# Reading a minibinder's interface with a Nudix hydrolase

The starting design is a helical, 63-residue minibinder that rests its second and third helices and its tail against a Nudix hydrolase domain-containing protein from Bacillales.

Target: MKHSGRVIILENDHVLLIKRTKKEQVYYVFPGGKAEAGETPEMTAIREAYEELGVQVELETCFFELDFNGVRQFYYLASITGGVLGTGTAEEFTTGEGTYELVWVHIPELGNHPVVPLEVVEKLVK

Starting design: MEPFTEKERAYYERFIEALKQGKAKNLSDLYKRLKKAGFSLRTLSFFINEFLKFFLGDDDFFI

Computed backbone of the complex, before any changes:
């Protein structure tokens, strides 16, 4: 089964995103990634939060699901319960092409940034 | 999932042509144009994803 798990971490009317710059395009994604063999979407979201952000998280609810390109994507509201934000060891942060930067974005201003997927953004701002 | 209308398909074709001509280079500008055009959320998301696939290739840019 192909799926991904991602986290939506909210603090002071801001959401934590990863800013990617690749091939001259700047876009923003929610922390997360593809499931490994045997993982539930929840397990994937928790593992990816540690790998990309350096934090432990508690998942609260599945905020949104969508299908893209044969992959079912799950987005969980989550809170940080441990670790040190910014200490992730994901390959993209150490050896990857382009740049990956953690950013806090003010939720009312999300529509001013190229955040994907748009469906999650639209639900967050409503 | 709803099928694309002829209007949506025509807009997509014009958008892809603009990309090939270098007239549409900025995802932020695309967001603004698509929201103004009044397409469904599904269609907006599709165009955004196709824009990223065009510029980044078939990478897992948000997976």

The binder's helix 2 lies on target H113, P114 and L118. Helix 3 runs from target L118, E119 and E122 toward target K22, K23 and Y27, and the tail reaches target R6 and F68. All structures and outcomes here are computed predictions, not laboratory measurements.

Each mutant carries binder substitutions made on the template, the best design so far.

## L44→I + F55→M + F62→M

In helix 3, L44 touches target L118 and F55 touches target Q25. Tail residue F62 lies against target F68, Q73 and V116. Is this mutant's predicted binding stronger or weaker?

Result: Stronger, and it becomes the template. I44 keeps its partner, while M55 makes only light contact. M62 retains a backbone hydrogen bond to target R6 and trades target Q73 for P117. Flexible methionine may fit this patch better, though no substitution is isolated.

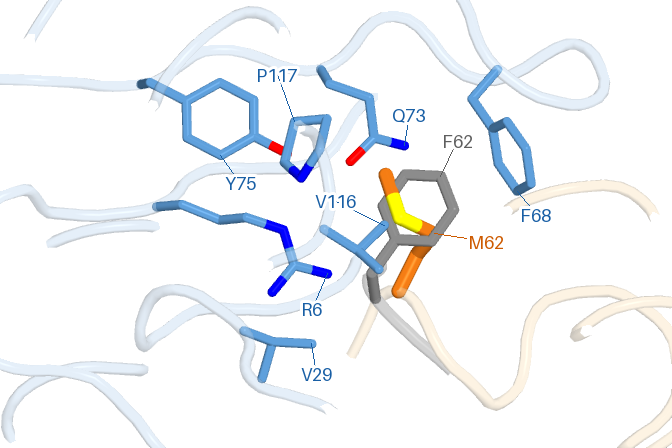
F62→M near target R6, F68, V116 and P117, with the old side chain gray, the new one orange and target residues blue. Dashes in these pictures mark polar contacts in a single prediction; the text follows the consensus of the predictions, so the two can differ.

## F4→M + M62→V

F4, in an early loop, has no lasting target contact; M62 rests on target F68, V116 and P117. Does the pair weaken or strengthen modelled binding?

Result: It weakens it. V62 keeps the backbone bond but loses the packing, suggesting that valine is too short to reach the patch.

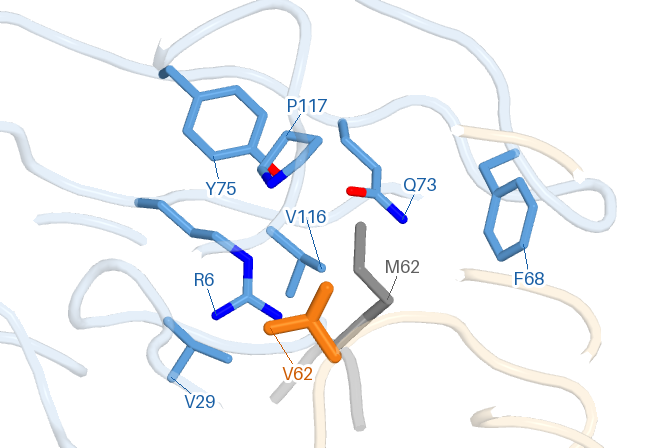
M62→V near target R6, F68, V116 and P117.

## S45→N + L56→Q + D59→K

In helix 3, S45 hydrogen-bonds to target E119, and L56 nestles against target K22, K23 and Y27. Tail residue D59 hydrogen-bonds to target N69. Is predicted binding unaffected?

Result: No, it drops sharply. No reliable pose emerges, so contacts cannot show why. Putting polar glutamine at a packing position is one possible cause.

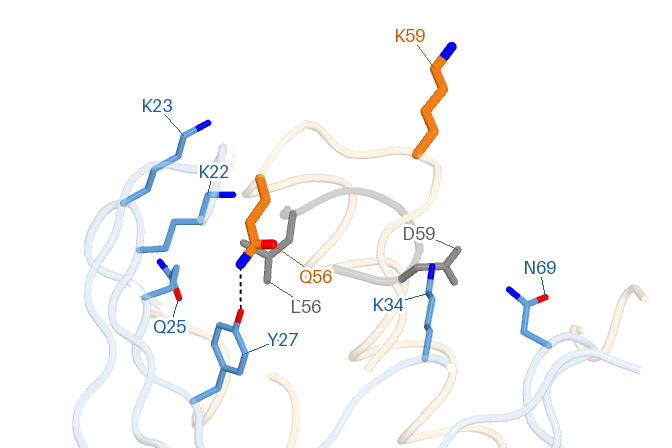
L56→Q + D59→K with target K22, K23, Y27 and N69.

## K25→F + D58→E + F61→I

Loop residue K25 bonds through its backbone to target Q25. In the tail, D58 has no steady partner, while F61 touches target Y27, F68 and V116. What happens to predicted affinity?

Result: It falls. F25 keeps the bond and E58 grazes target N69, but I61 holds only target F68. The aromatic ring probably spans a surface that isoleucine cannot.

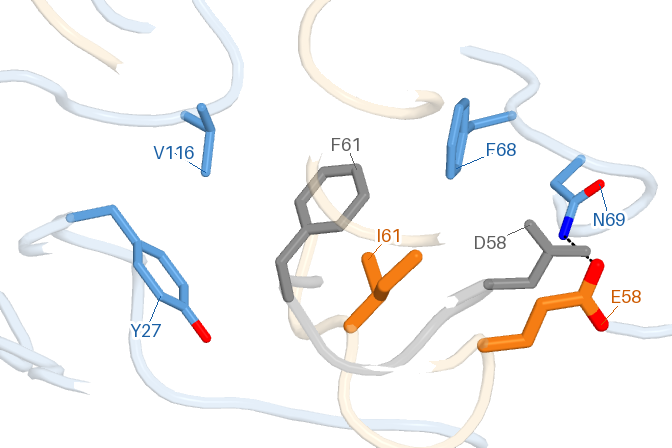
F61→I + D58→E near target Y27, F68, N69 and V116.

## L41→A + I63→Q

L41, in helix 3, sits on target L118, E119 and E122; terminal I63 makes a backbone hydrogen bond to target R6. Where does this mutant stand in predicted binding?

Result: Ahead of the template, which it replaces. A41 keeps the same partners, and Q63 exchanges the bond for contact with target K34. Binder Y31 and S45 gain hydrogen bonds to the target backbone, while binder K25 and K53 lose contacts. Small alanine may let the helices settle closer.

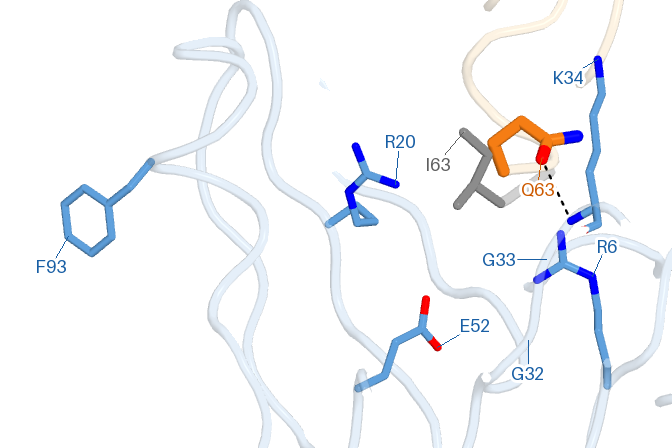
I63→Q near target R6, R20 and K34.

## Y31→R + R42→S + L56→S

Y31, in helix 2, hydrogen-bonds to the backbone of target G111 and H113 and leans on target P114 and L118. In helix 3, R42 grazes target E119, and L56 meets target K22, K23 and Y27. Is modelled binding stronger or weaker?

Result: Much weaker, without a dependable pose. Replacing two packing residues with charged or polar ones may be responsible.

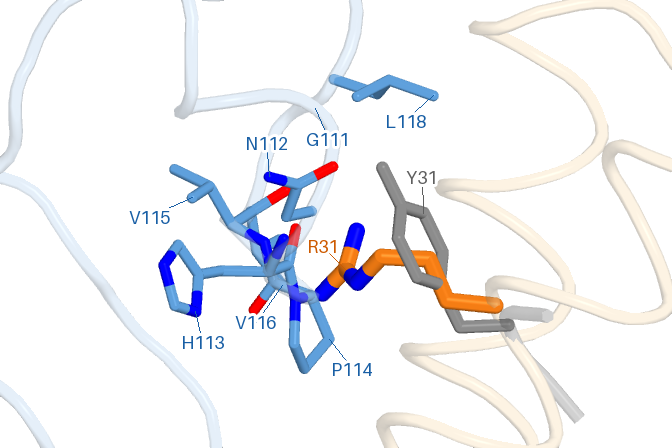
Y31→R, laid onto the earlier design's pose, near target G111, H113, P114 and L118.

## L27→F + I48→L

L27, in helix 2, touches target Y27 and P114 and bonds through its backbone to target Q25. I48, in helix 3, brushes target V116. Do these substitutions weaken or strengthen predicted binding?

Result: They weaken it greatly. Yet F27 keeps its partners and adds target V116, L48 brushes target L118, and new backbone bonds appear elsewhere. The contacts do not explain the loss.

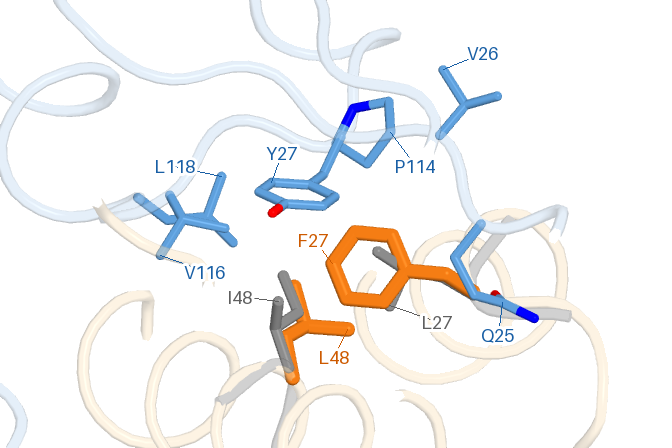
L27→F + I48→L near target Y27, P114, V116 and L118.

## R42→K + N49→I

In helix 3, R42 skims target E119 and N49 rests on target F68. Is expected binding unaffected?

Result: Yes, essentially, so the template stays. K42 preserves the charge and light contact. I49 adds target V116 and hydrogen bonds form elsewhere, with no evident benefit.

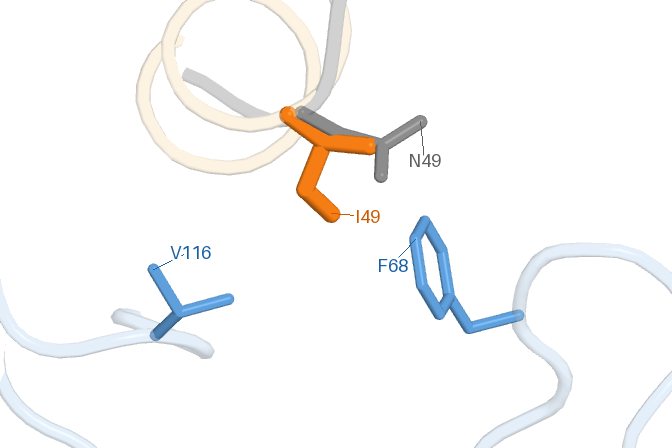
N49→I beside target F68 and V116.

## A18→R + Y31→I + L52→I

A18, in helix 1, has no steady partner. Y31 grips the target's G111–P114 stretch, and L52, in helix 3, touches target Y27. What does this do to computed affinity?

Result: It reduces it, despite new contacts elsewhere. R18 stays unengaged and I52 keeps its partner, but I31 retains only target P114. Losing tyrosine's ring and hydrogen bonds is the likeliest cause.

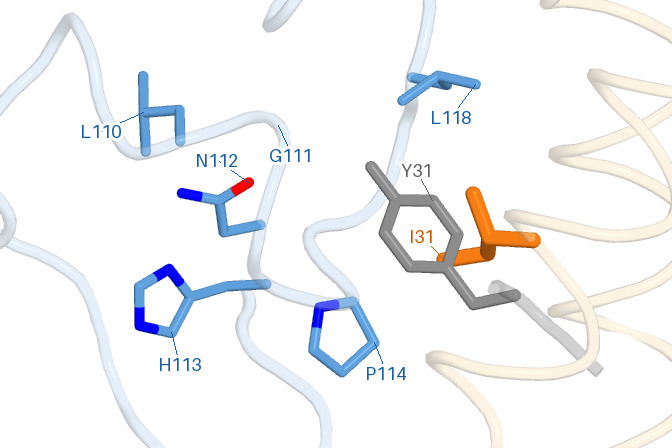
Y31→I near target G111, H113, P114 and L118.

## Y31→L + R42→A

Y31 bonds to target G111 and H113, while R42 only just reaches target E119. Where does this mutant stand in modelled binding?

Result: Behind the template. A42 remains marginal and L31 touches only target P114. Binder K35 picks up target G111 and L118, apparently without making up for the tyrosine.

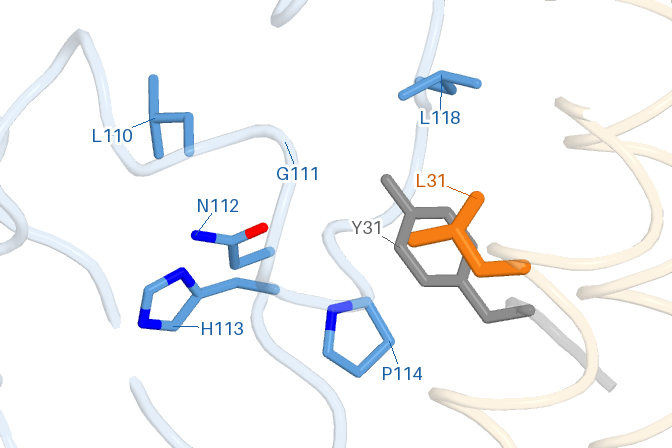
Y31→L near target G111, H113, P114 and L118.

## Y31→H + D59→L

Y31 covers target P114 and L118 alongside its hydrogen bonds; D59 now only brushes target N69. Is predicted binding stronger or weaker?

Result: Far weaker, with no trustworthy pose. Histidine may be too short to reproduce tyrosine's bonds, though losing a tail charge could also matter.

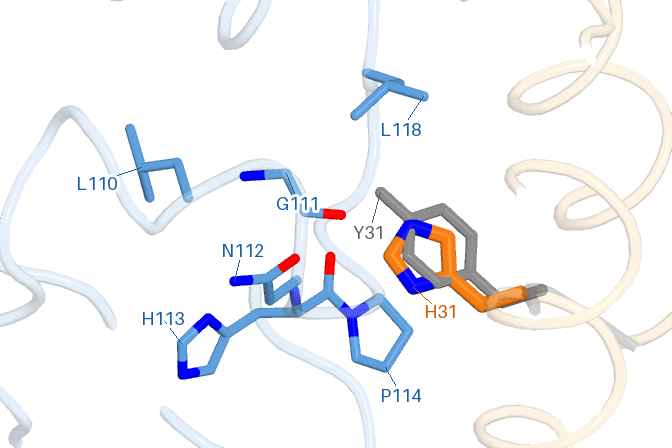
Y31→H with target G111, H113, P114 and L118.

## I44→V + L52→F + L56→I

Along helix 3, I44 touches target L118, L52 touches target Y27, and L56 meets target K22, K23 and Y27. Does this set weaken or strengthen computed binding?

Result: It weakens it. V44 and F52 keep their partners, while I56 shifts from target Y27 to Q25 and adds a backbone bond to target K23. Binder L27 loses target P114 and binder Y31 loses target G111, so the new shapes may displace helix 2.

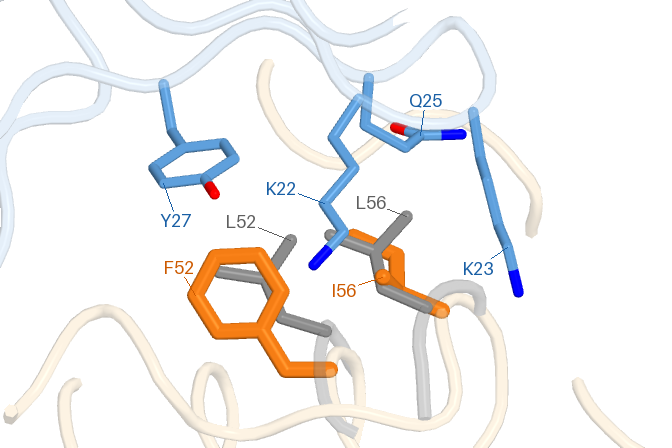
L56→I + L52→F near target K22, K23, Q25 and Y27.

## N26→D + K35→R + L52→I

Loop residue N26 grazes target Q25, K35 in helix 2 grazes target G111, and L52 rests on target Y27. Is predicted binding unaffected?

Result: No, it rises greatly, and this mutant becomes the template. R35 hydrogen-bonds to the backbone of target G111, while D26 and I52 keep their predecessors' contacts. Arginine's guanidinium may secure helix 2, but contacts also shift at binder L27, S45 and L56, and the credit cannot be divided.

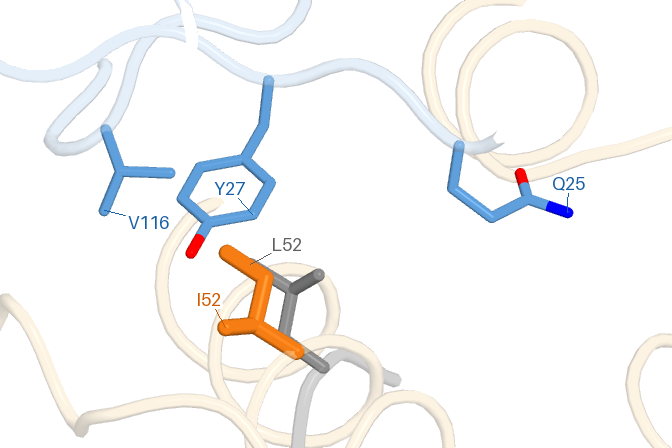
L52→I near target Q25, Y27 and V116.

## M55→R + D59→K + D60→K

M55 lightly touches target K23. In the tail, D59 now lacks a steady partner and D60 brushes target N69. What happens to expected affinity?

Result: It falls. R55 gains a backbone bond to target K23, K59 stays unengaged and K60 grazes target E92, while binder F61 loses its backbone bond to target R6. Added positive charge may suit this lysine- and arginine-rich target region poorly.

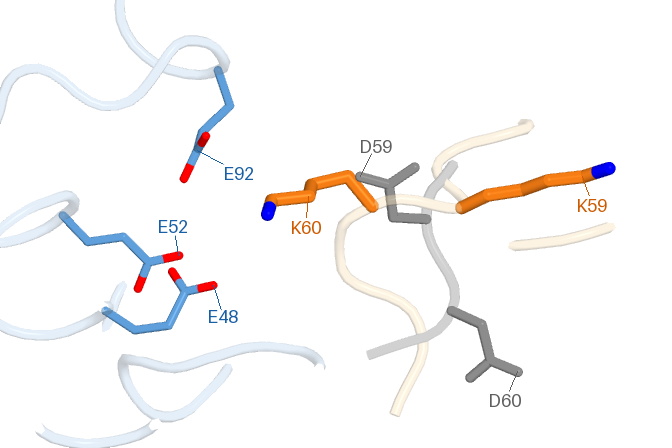
D60→K + D59→K, with the old binder laid onto the new pose, near target E48, E52 and E92.

## Y31→F + K53→D + D60→K

Y31 bonds to target G111 and H113. K53, in helix 3, has no lasting contact, and D60 skims target N69. Where does this mutant stand in predicted binding?

Result: Far behind the template. F31 preserves the packing but lacks the hydroxyl and its bonds, a plausible contributor. D53 stays unengaged, and K60's new salt bridge to target E92 does not rescue the mutant.

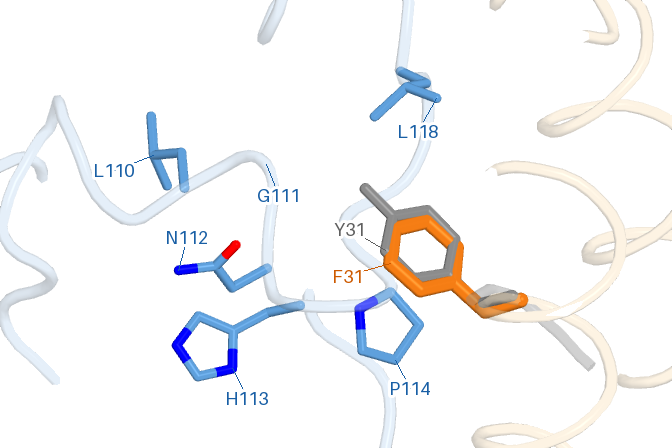
Y31→F near target G111, N112, H113, P114 and L118.

## Y31→F + M55→R

Y31 holds the same target backbone, and M55 brushes target K23. Is modelled binding stronger or weaker?

Result: Weaker. F31 again packs without hydrogen-bonding, while R55 makes a backbone bond to target K23. The hydroxyl probably matters, although M55→R also appears in another losing mutant.

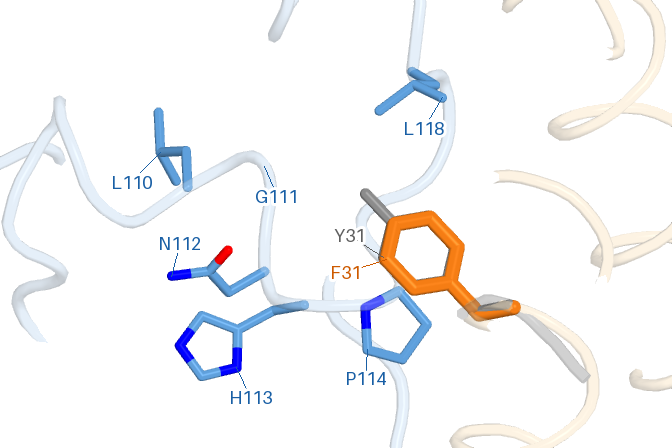
Y31→F beside target G111, H113, P114 and L118.

## What the predictions favor

The best design is the N26→D + K35→R + L52→I mutant, which also inherits L44→I + F55→M + F62→M and L41→A + I63→Q. Its interface is confidently modelled, and its predicted binding is far better than the starting design's.

Final design: MEPFTEKERAYYERFIEALKQGKAKDLSDLYKRLRKAGFSARTISFFINEFIKFMLGDDDFMQ

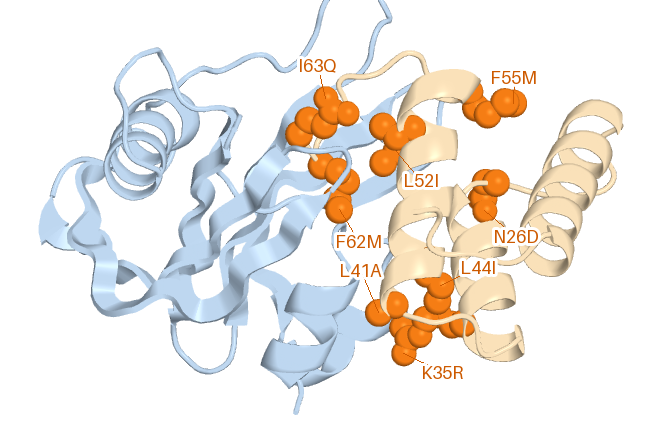
The final complex, with the target pale blue, the binder pale orange and side chains that differ from the start as orange spheres.

Because substitutions come in groups, preferences at single positions are inferences. On binder helix 2, the predictions favor tyrosine at 31, combining ring packing on target P114 and L118 with bonds to the backbone of target G111 and H113. Every mutant replacing it fares worse. Arginine at 35 and leucine at 27 flank it.

On binder helix 3, they favor small alanine at 41 and isoleucine at 44 against target L118, serine at 45 bonding to target L118 and E119, and isoleucine at 52 and leucine at 56 against target Y27. In the tail, they favor acidic D58 pairing with target R20 and K22, an aromatic ring at 61, and a long hydrophobic side chain at 62 reaching target F68 and V116.

The predictions argue against polar residues at binder position 56, short branched ones at 61 or 62, extra bulk at 27 or 52, and more positive charge in the tail. New contacts alone do not guarantee better predicted binding.